The target was a carrier domain-containing protein from an unclassified Methylobacterium.

Target sequence: MSTPSKIEDATHDSVVAFLIETLQPYRTEAGEPLSAATTIEAVGIDSFDFVEILFKIEDHYGIDLDFNANLKFTDLKTIGDLAGEIASFKTRKIAA

Starting binder sequence: SEEEEEILAALERIFSIEDLFRALERAAEELRREGGRDERARRRYQRMLKIFAAGLKAKLEAAQ

Folding the sequences together gives this model.
């Protein structure tokens, strides 16, 4: 039931669960429960905290998220979209 | 520049330039406070700088 710590074992659902758990302490106001459908904008975090969360993701999965190759801002609408981008990292790394 | 415009539009949708600027200032101050020796603080500053530069380009191009 715990989230995996290695990217090779990550599923989309496990990444979503990790993101929701990780985002909770950074919310500035109470709101509706977070879900995969929650927009990143609606989470209510600032960009400094967003970058901190990216570092926590990197530490948890042992990956390096670099905006020039791995994370497409044009596709980031929801927590689910972010999880999909993170999960796709293992596919790119394995296929290389 | 069409690829850049898409990236910049996405950043403006998520975070305002004022928010990005304040975040960059916080990252820079944190790095200064540690004397430039904290690798995590350096990486945070570098990442914030990239994001801020993309957001600033979007604001400048929208002002044309």
């Amino acid at each position: 039931m715990s989230t995996p710590s290695k990217i090779e074992d990550a599923t989309h659902d496990s990444v979503v669960a990790f993101l929701i758990e990780t985002l909770q302490p950074y919310r500035t106001e109470a709101g509706e429960p977070l879900s995969a459908a929650t927009t990143i904008e609606a989470v209510g975090i600032d960009s400094f905290d967003f970058v901190e969360i990216l570092f926590k993701i990197e530490d948890h999965y042992g990956i390096d998220l670099d905006f020039n190759a791995n994370l497409k801002f044009t596709d980031l609408k929801t927590i689910g979209d972010l999880a999909g981008e993170i999960a796709s990292f293992k596919t790119r790394k394995i296929a290389a | 520049s069409e690829e850049e415009e898409e990236i910049l539009a996405a950043l403006e949708r998520i975070f305002s330039i004022e928010d990005l600027f304040r975040a960059l200032e916080r990252a820079a101050e944190e790095l200064r406070r540690e004397g430039g020796r904290d690798e995590r603080a350096r990486r945070r500053y570098q990442r914030m700088l990239k994001i801020f530069a993309a957001g600033l380009k979007a604001k400048l191009e929208a002002a044309q």

All structures and outcomes described here were computed predictions, and none was confirmed by experiment.

The first design changed binder Arg40 to Phe, Lys50 to Asn and Ile51 to Leu, all in helix 3, and came out behind the starting binder in the prediction. Arg40 had rested against target Phe55 and formed a salt bridge with target Asp59, while Ile51 had met target Phe67. A phenyl ring cannot replace an ion pair, but the variant could not be placed reliably on the target, so the cause remained open.

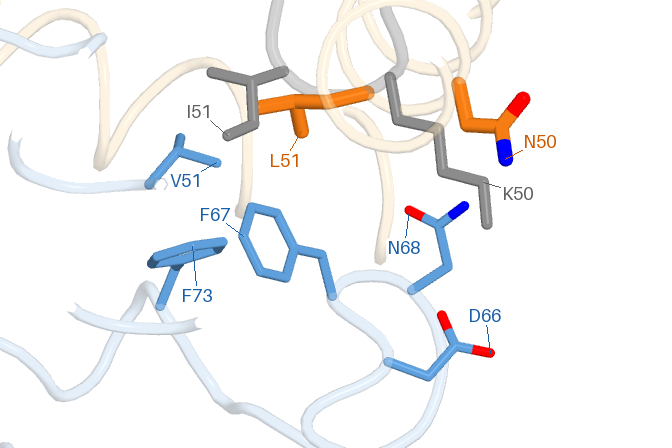
Binder Ile51 to Leu and Lys50 to Asn are shown near target Val51, Phe67 and Phe73, with old side chains in gray, new ones in orange and target residues in blue. Dashes in these pictures mark polar contacts in a single prediction; only those that persist from model to model count as bonds in the text.

Changing Glu4 to Asp, Glu6 to Ala and Arg44 to Lys put the next design far ahead of the starting binder. In helix 3, Lys44 kept the arginine's salt bridge to target Glu52 and its contact with target Phe55, but left target Phe48. Asp4, in the opening loop, only grazed target Asp66. In helix 1, where Glu6 had brushed target Thr74, Ala6 lay against target Phe67 and Phe73. Binder Ile7, Ala10 and Leu11 also gained contacts with target Leu54, Phe50 and Val51, respectively, although binder Ile51 lost target Phe67. Better seating of helix 1 on this nonpolar surface may explain the gain, but no single substitution could be credited. All three were carried forward in the new running best.

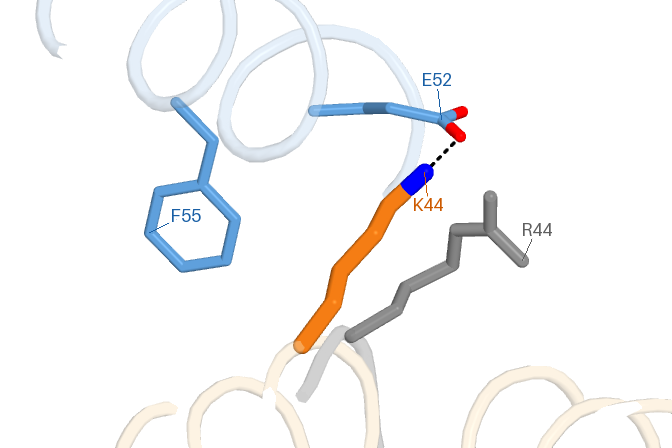
Binder Arg44 to Lys is shown with target Glu52 and Phe55, the old binder overlaid on the new pose.

With Glu2 to Pro, Arg13 to His and Glu61 to Ala, the binder fell far behind the running best. Positions 2 and 61 had no steady contact before or after. Arg13, in helix 1, had hydrogen-bonded to the backbone of target Phe73 and leaned on target Thr74, whereas His13 merely skimmed target Glu41. The binder shifted, and its Ile7, Ala10 and Leu11 lost their recently gained contacts, which plausibly accounted for the decline.

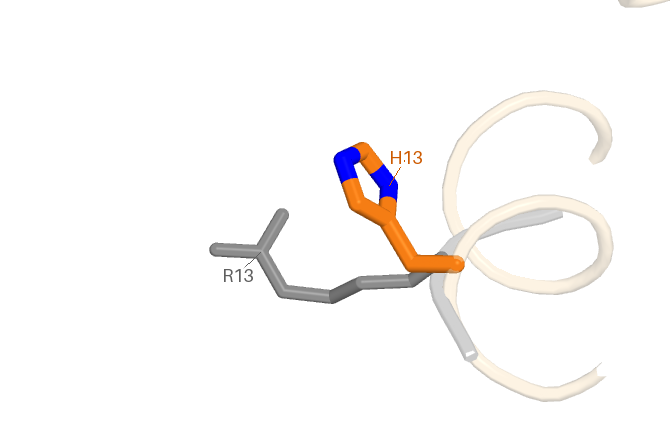
Binder Arg13 to His is shown with the old binder overlaid on the new pose and no target residue near enough to draw.

A design with binder Ala23 to Gly, Glu30 to Gln and Arg47 to Lys came out behind. In helix 2, Gly23 only brushed target Phe48, where alanine had packed, and position 30 stayed at the edge of that ring. In helix 3, Lys47 remained against target Phe55 but lost the salt bridge to target Glu58, perhaps because lysine has less reach than arginine. Binder Ile7 and Ile51 also lost nonpolar contacts.

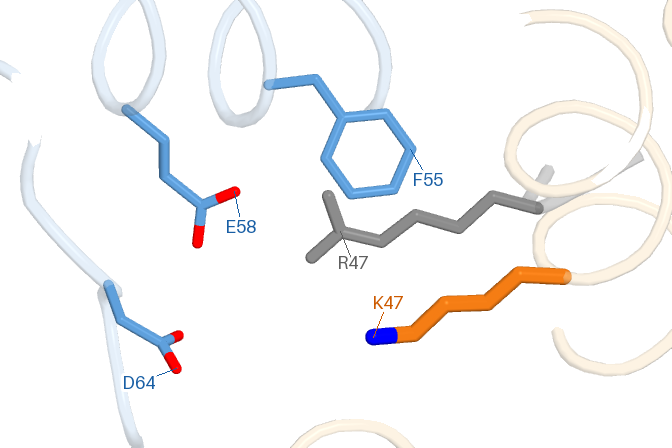
Binder Arg47 to Lys is shown with target Phe55, Glu58 and Asp64.

Binder Asp4 to Arg, together with Lys44 to His, finished far behind in the prediction. Asp4 had been peripheral, but Lys44 had paired with target Glu52 and lain against target Phe55. Histidine is shorter and mostly uncharged, so it may have failed to sustain that pairing, although no dependable complex was available to check.

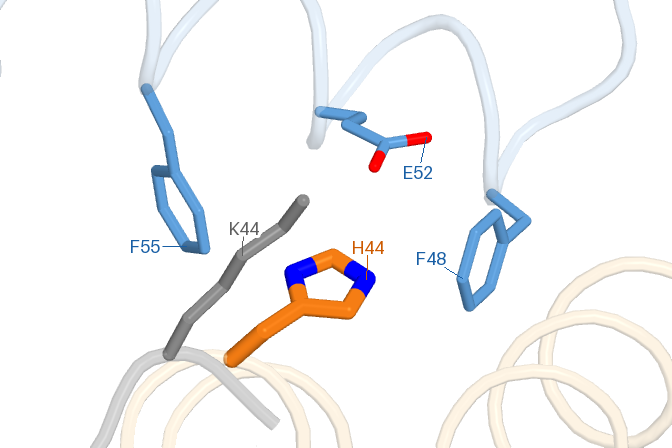
Binder Lys44 to His is shown with target Phe48, Glu52 and Phe55, the variant overlaid on the earlier pose.

The binder carrying Arg26 to Lys, Ala27 to Ile and Phe52 to Leu trailed the running best. Both helix 2 positions still met target Phe48, though Lys26 lacked the salt bridge to target Asp49. In helix 3, Phe52 had spanned target Ser47, Phe48 and Val51, and the smaller leucine no longer reached the ring. Losing this aromatic contact may have mattered, but helix 1 contacts were rearranged as well.

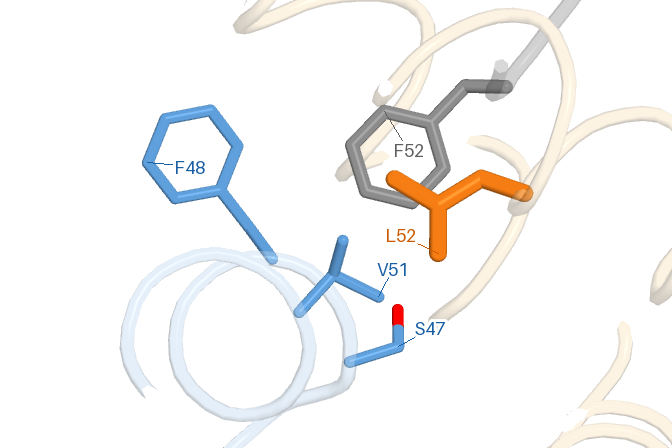
Binder Phe52 to Leu is shown with target Ser47, Phe48 and Val51.

Changing binder Glu3 to Asp, Leu11 to Met and Phe15 to Tyr left the design far behind, with no trustworthy placement. Glu3 had scarcely reached target Asp66, but Leu11 had sat on target Phe50 and Val51. Phe15, in the loop after helix 1, had nestled against target Asp46, Ser47 and Phe50. That site may have had little room for an added hydroxyl, though the more flexible methionine could also have contributed.

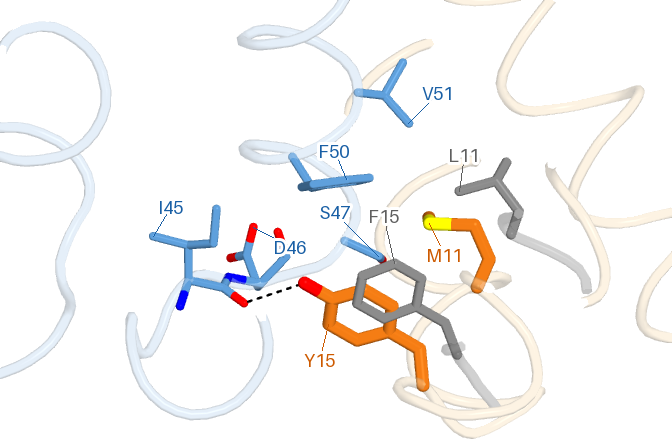
Binder Phe15 to Tyr and Leu11 to Met are shown with target Asp46, Ser47, Phe50 and Val51.

The next binder combined Ala9 to Ser, Phe15 to Thr and Phe52 to Tyr, and it too came out far behind. Ala9 had made no steady contact, whereas both phenylalanines had covered the surface around target Ser47. Threonine removed one ring and tyrosine made the other more polar. Either could have disturbed the packing, but the modelled arrangement was too uncertain to tell.

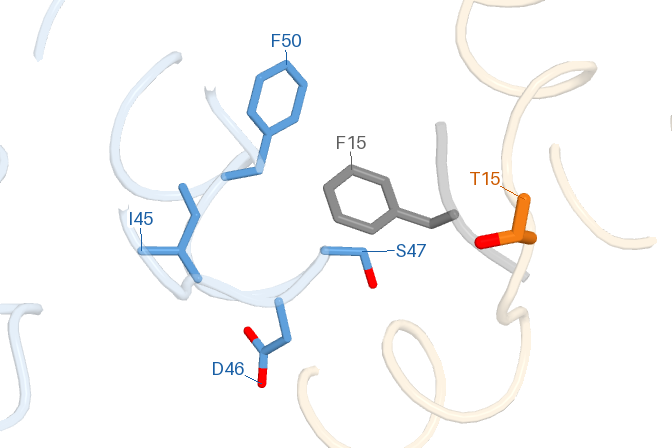
Binder Phe15 to Thr is shown with target Ile45, Asp46, Ser47 and Phe50, the variant overlaid on the earlier pose.

Glu5 to Lys and Arg13 to Gln, both in binder helix 1, put the design far behind. Position 5 had no steady contact in either form, and Gln13 gave up the arginine's hold on target Phe73 and Thr74. The binder again shifted, bringing its Arg43 to target Phe55 and Glu58 while its Ala6, Ile7 and Ala10 lost contacts. This suggested that Arg13 helped position helix 1 in this version of the binder.

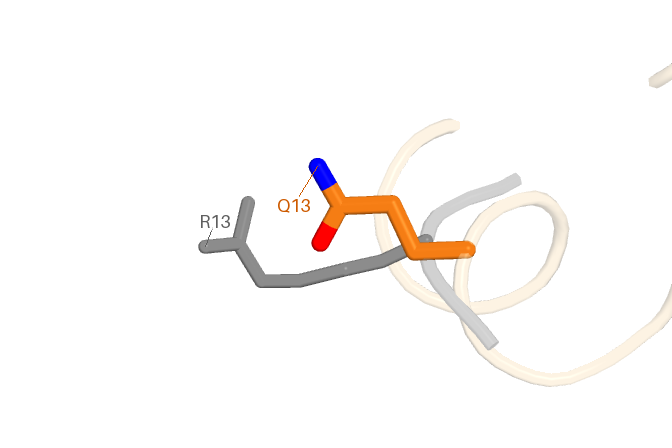
Binder Arg13 to Gln is shown with the old binder overlaid on the new pose and no target residue within drawing range.

Binder Ile14 to Phe with Glu30 to Arg came out ahead in the prediction. Ile14, in helix 1, had lacked a steady partner, but the larger ring reached target Ile40, Glu41 and Leu76. Arg30 settled against target Phe48, which glutamate had only grazed, consistent with the tendency of arginine to lie against aromatic rings. Either added contact could have helped, and both substitutions entered the running best.

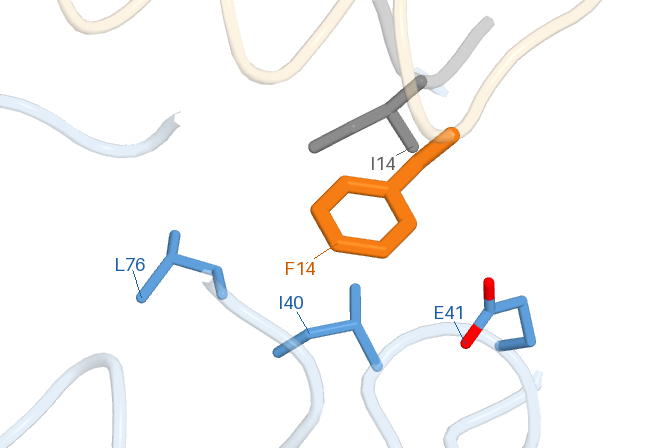
Binder Ile14 to Phe is shown with target Ile40, Glu41 and Leu76.

A binder with Glu2 to Pro, Arg13 to His and Ala23 to Gly came out about level with this running best. Pro2 made no steady contact. His13 lay against target Thr74, replacing the arginine's hydrogen bonds to the backbone of target Thr74 and Leu76. Gly23 loosened contact with target Phe48, while binder Ala6, Leu11 and Asp19 gained contacts. Pro2 and His13 had earlier accompanied a large loss. Binder Phe14 may now have steadied helix 1, although the designs differed in other ways too.

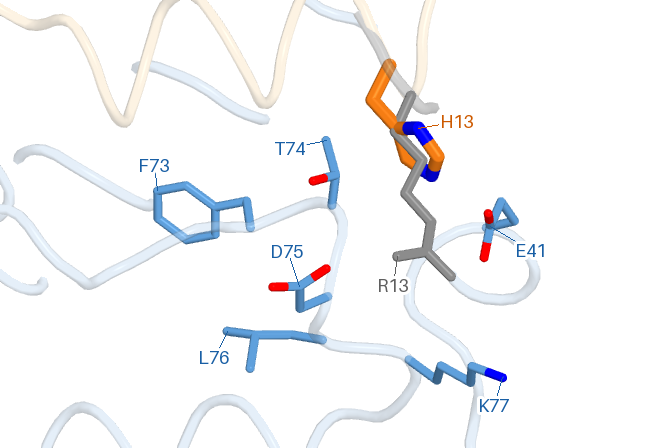
Binder Arg13 to His is shown with target Glu41, Phe73, Thr74 and Leu76.

The prediction placed binder Leu11 to Ala, Ala23 to Tyr and Arg47 to Trp far behind. Together they shortened the side chain on target Val51, added bulk beside target Phe48 and removed the charge paired with target Glu58. Each was a plausible liability, and without a credible model of the complex none could be singled out.

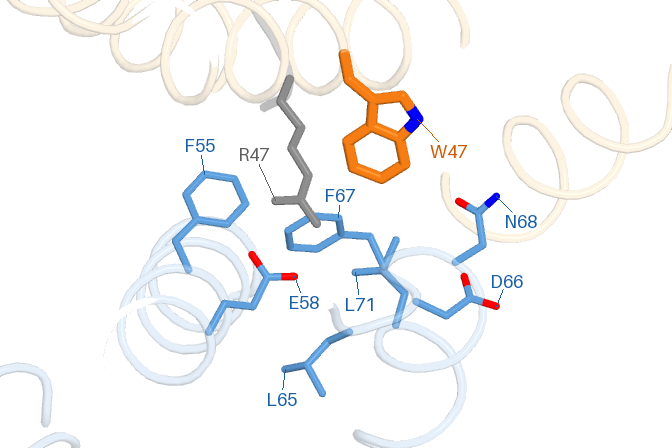
Binder Arg47 to Trp is shown with target Phe55, Glu58, Leu65 and Phe67.

When Leu11 to Ala was instead joined by Phe15 to Tyr and Phe52 to Trp, the binder again came out far behind, and its position was unresolved. The original residues had covered the patch formed by target Ser47, Phe48, Phe50 and Val51. Shrinking one while enlarging the others probably spoiled the fit, even though both aromatic positions stayed aromatic.

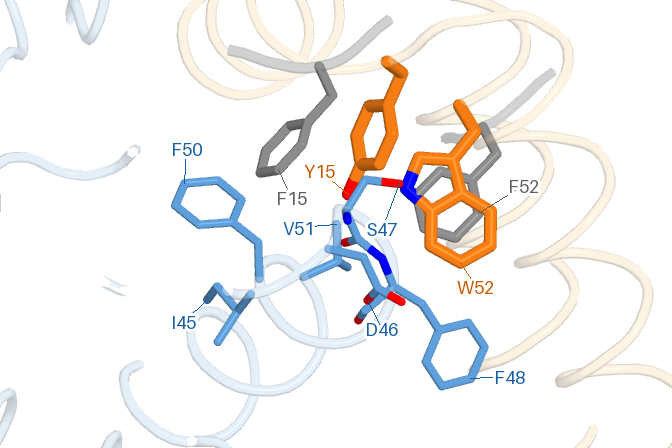
Binder Phe15 to Tyr and Phe52 to Trp are shown with target Ser47, Phe48, Phe50 and Val51, the variant overlaid on the earlier pose.

Glu2 to Pro, Ala10 to Leu and Arg26 to Glu moved the binder ahead. Pro2 still had no steady partner. In helix 1, Leu10 kept the alanine's contact with target Phe50 and exchanged target Phe73 for Leu76. Glu26 stayed against target Phe48, but gave up salt bridges to target Asp46 and Asp49 and put a negative charge near the former. Fuller nonpolar packing by leucine may have outweighed that apparent cost, though it was not tested alone. All three substitutions were carried forward.

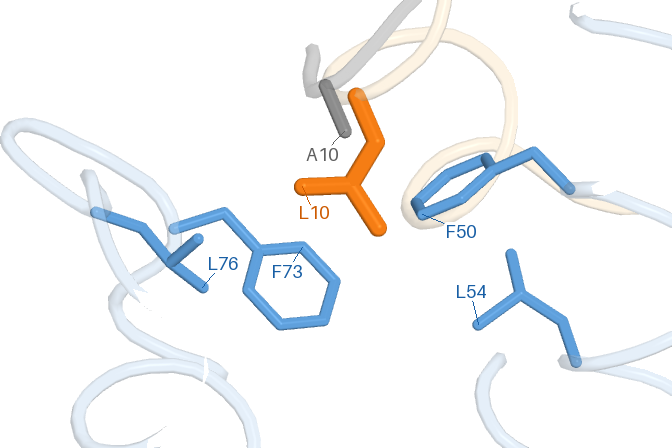
Binder Ala10 to Leu is shown with target Phe50, Leu54, Phe73 and Leu76.

The design with binder Ile7 to Leu and Phe15 to Lys fell far behind the new running best. Leu7 preserved the contact with target Leu54. Lys15 hydrogen-bonded to the backbone of target Ile45 but lost the ring's packing against target Asp46, Ser47 and Phe50, and binder Phe14 and Ile51 lost contacts too. The polar bond appeared to be poor compensation for the missing ring.

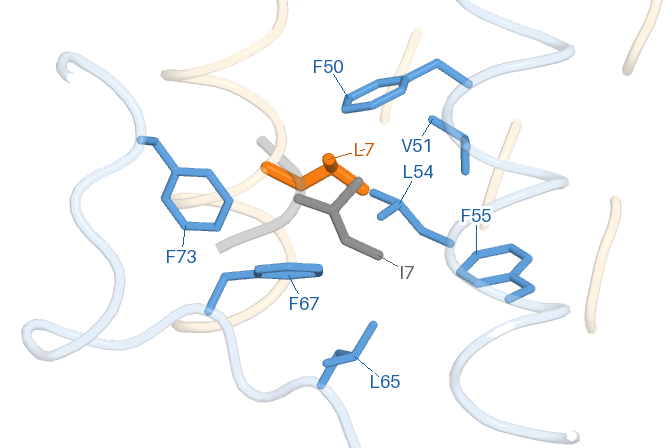
Binder Ile7 to Leu is shown with target Phe50, Val51, Leu54 and Phe55.

Binder Ile7 to Thr, Phe15 to Val and Tyr45 to Val also came out far behind. The old side chains had met target Leu54, the site around target Phe50 and, from helix 3, target Phe48, respectively. All the replacements were smaller, so lost packing was a likely cause, although the prediction settled on no reliable arrangement.

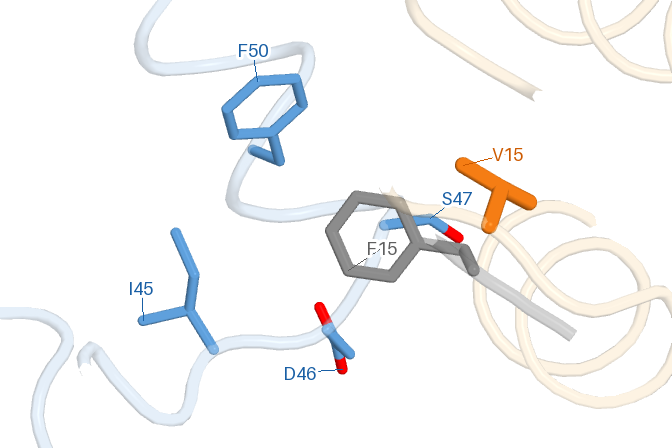
Binder Phe15 to Val is shown with target Ile45, Asp46, Ser47 and Phe50, the variant overlaid on the earlier pose.

Glu5 to Pro, Leu8 to Val and Arg13 to His, all in binder helix 1, gave a near tie and were not retained. Pro5 rested on target Asp66 in place of a backbone hydrogen bond, and position 8 remained without steady contact. His13 kept the hydrogen bond to the backbone of target Leu76, suggesting that this role did not require arginine here.

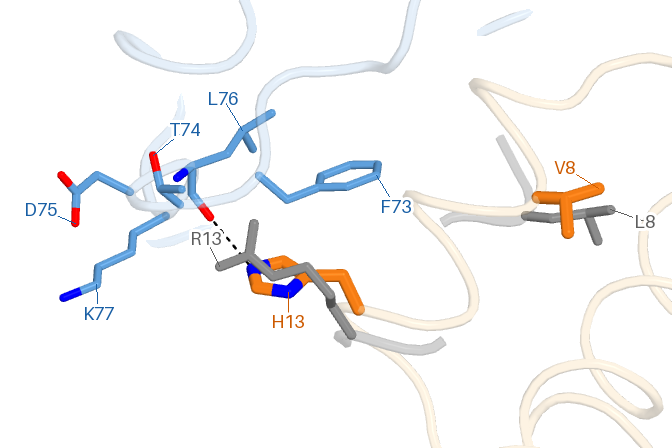
Binder Arg13 to His and Leu8 to Val are shown with target Phe73, Thr74 and Leu76.

With Arg13 to Lys, Asp19 to Glu and Ala23 to Gly, the binder was again roughly level, and the running best stood. Lys13 bonded to the backbone of target Thr74 and lay along target Leu76. In helix 2, Asp19 had hydrogen-bonded to both the backbone and side chain of target Ser47, whereas Glu19 reached that serine through its own backbone. Gly23 only skimmed target Phe48, but binder Ala27 gained contact with it, possibly compensating.

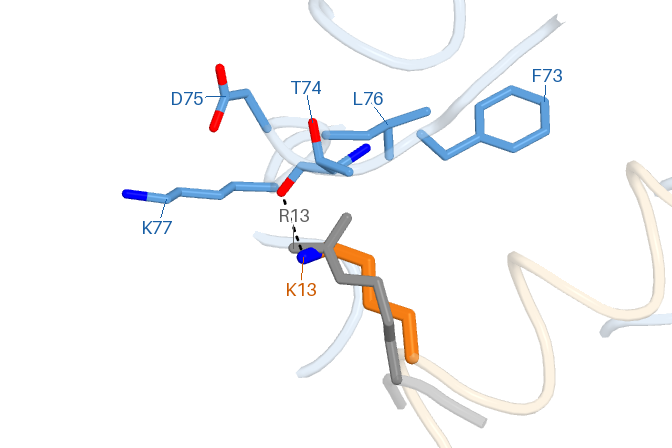
Binder Arg13 to Lys is shown with target Phe73, Thr74 and Leu76.

Changing binder Ala6 to Pro, Asp19 to His and Ile51 to Leu brought the design out behind. Pro6 met target Leu65 and Phe73, but the backbone hydrogen bonds from binder Glu5 and Ala6 to target Asp66 disappeared, perhaps because proline lacks an amide hydrogen and restricts the backbone. His19 bonded to target Ser47 only through its own backbone, much as Glu19 had, and Leu51 stayed on target Phe55. The proline was therefore a reasonable suspect, though unproven.

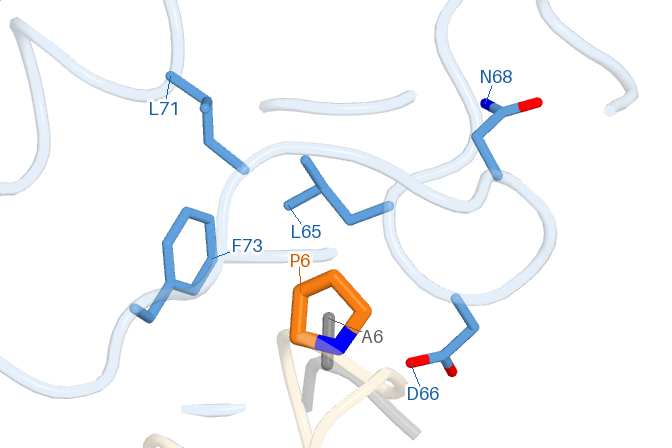
Binder Ala6 to Pro is shown with target Leu65, Asp66 and Phe73.

The best design overall carried Glu2 to Pro, Glu4 to Asp, Glu6 to Ala, Ala10 to Leu, Ile14 to Phe, Arg26 to Glu, Glu30 to Arg and Arg44 to Lys. It came out far ahead of the starting binder in the prediction, with a confidently modelled interface.

Final binder sequence: SPEDEAILALLERFFSIEDLFRALEEAAERLRREGGRDERARRKYQRMLKIFAAGLKAKLEAAQ

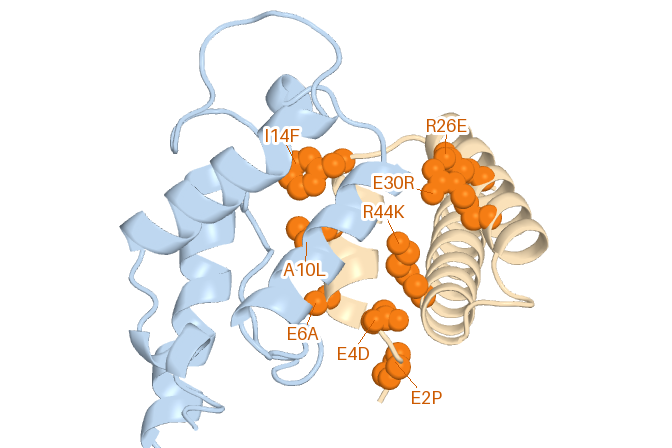
The whole final complex is shown with the target in pale blue, the binder in pale orange and side chains that differ from the start as orange spheres.

The predictions favored broad, closely fitted nonpolar coverage of this target, although substitutions always came in groups and individual roles remained inferences. In helix 1, that meant aliphatic side chains at binder positions 7, 10 and 11 against target Leu54, Phe50 and Val51, and phenylalanine at 14 reaching target Ile40 and Leu76. Binder Phe15 and Phe52 covered the surface around target Ser47, and every design that replaced either fell behind, even with another aromatic residue. Binder Tyr45, Met48, Ile51 and Arg30 extended the coverage across target Phe48 and Phe55.

Around this core, the predictions favored binder Lys44 and Arg47 opposite target Glu52 and Glu58, alanine at 6 with its backbone free to bond to target Asp66, and an acidic residue at 19 beside target Ser47. Binder position 13 accepted arginine, histidine or lysine in designs carrying Phe14, and salt bridges from position 26 appeared dispensable. The changes to avoid were resizing or adding polarity to binder Leu11, Phe15 and Phe52, breaking the ion pairs at 44 and 47 and, more tentatively, placing proline at 6.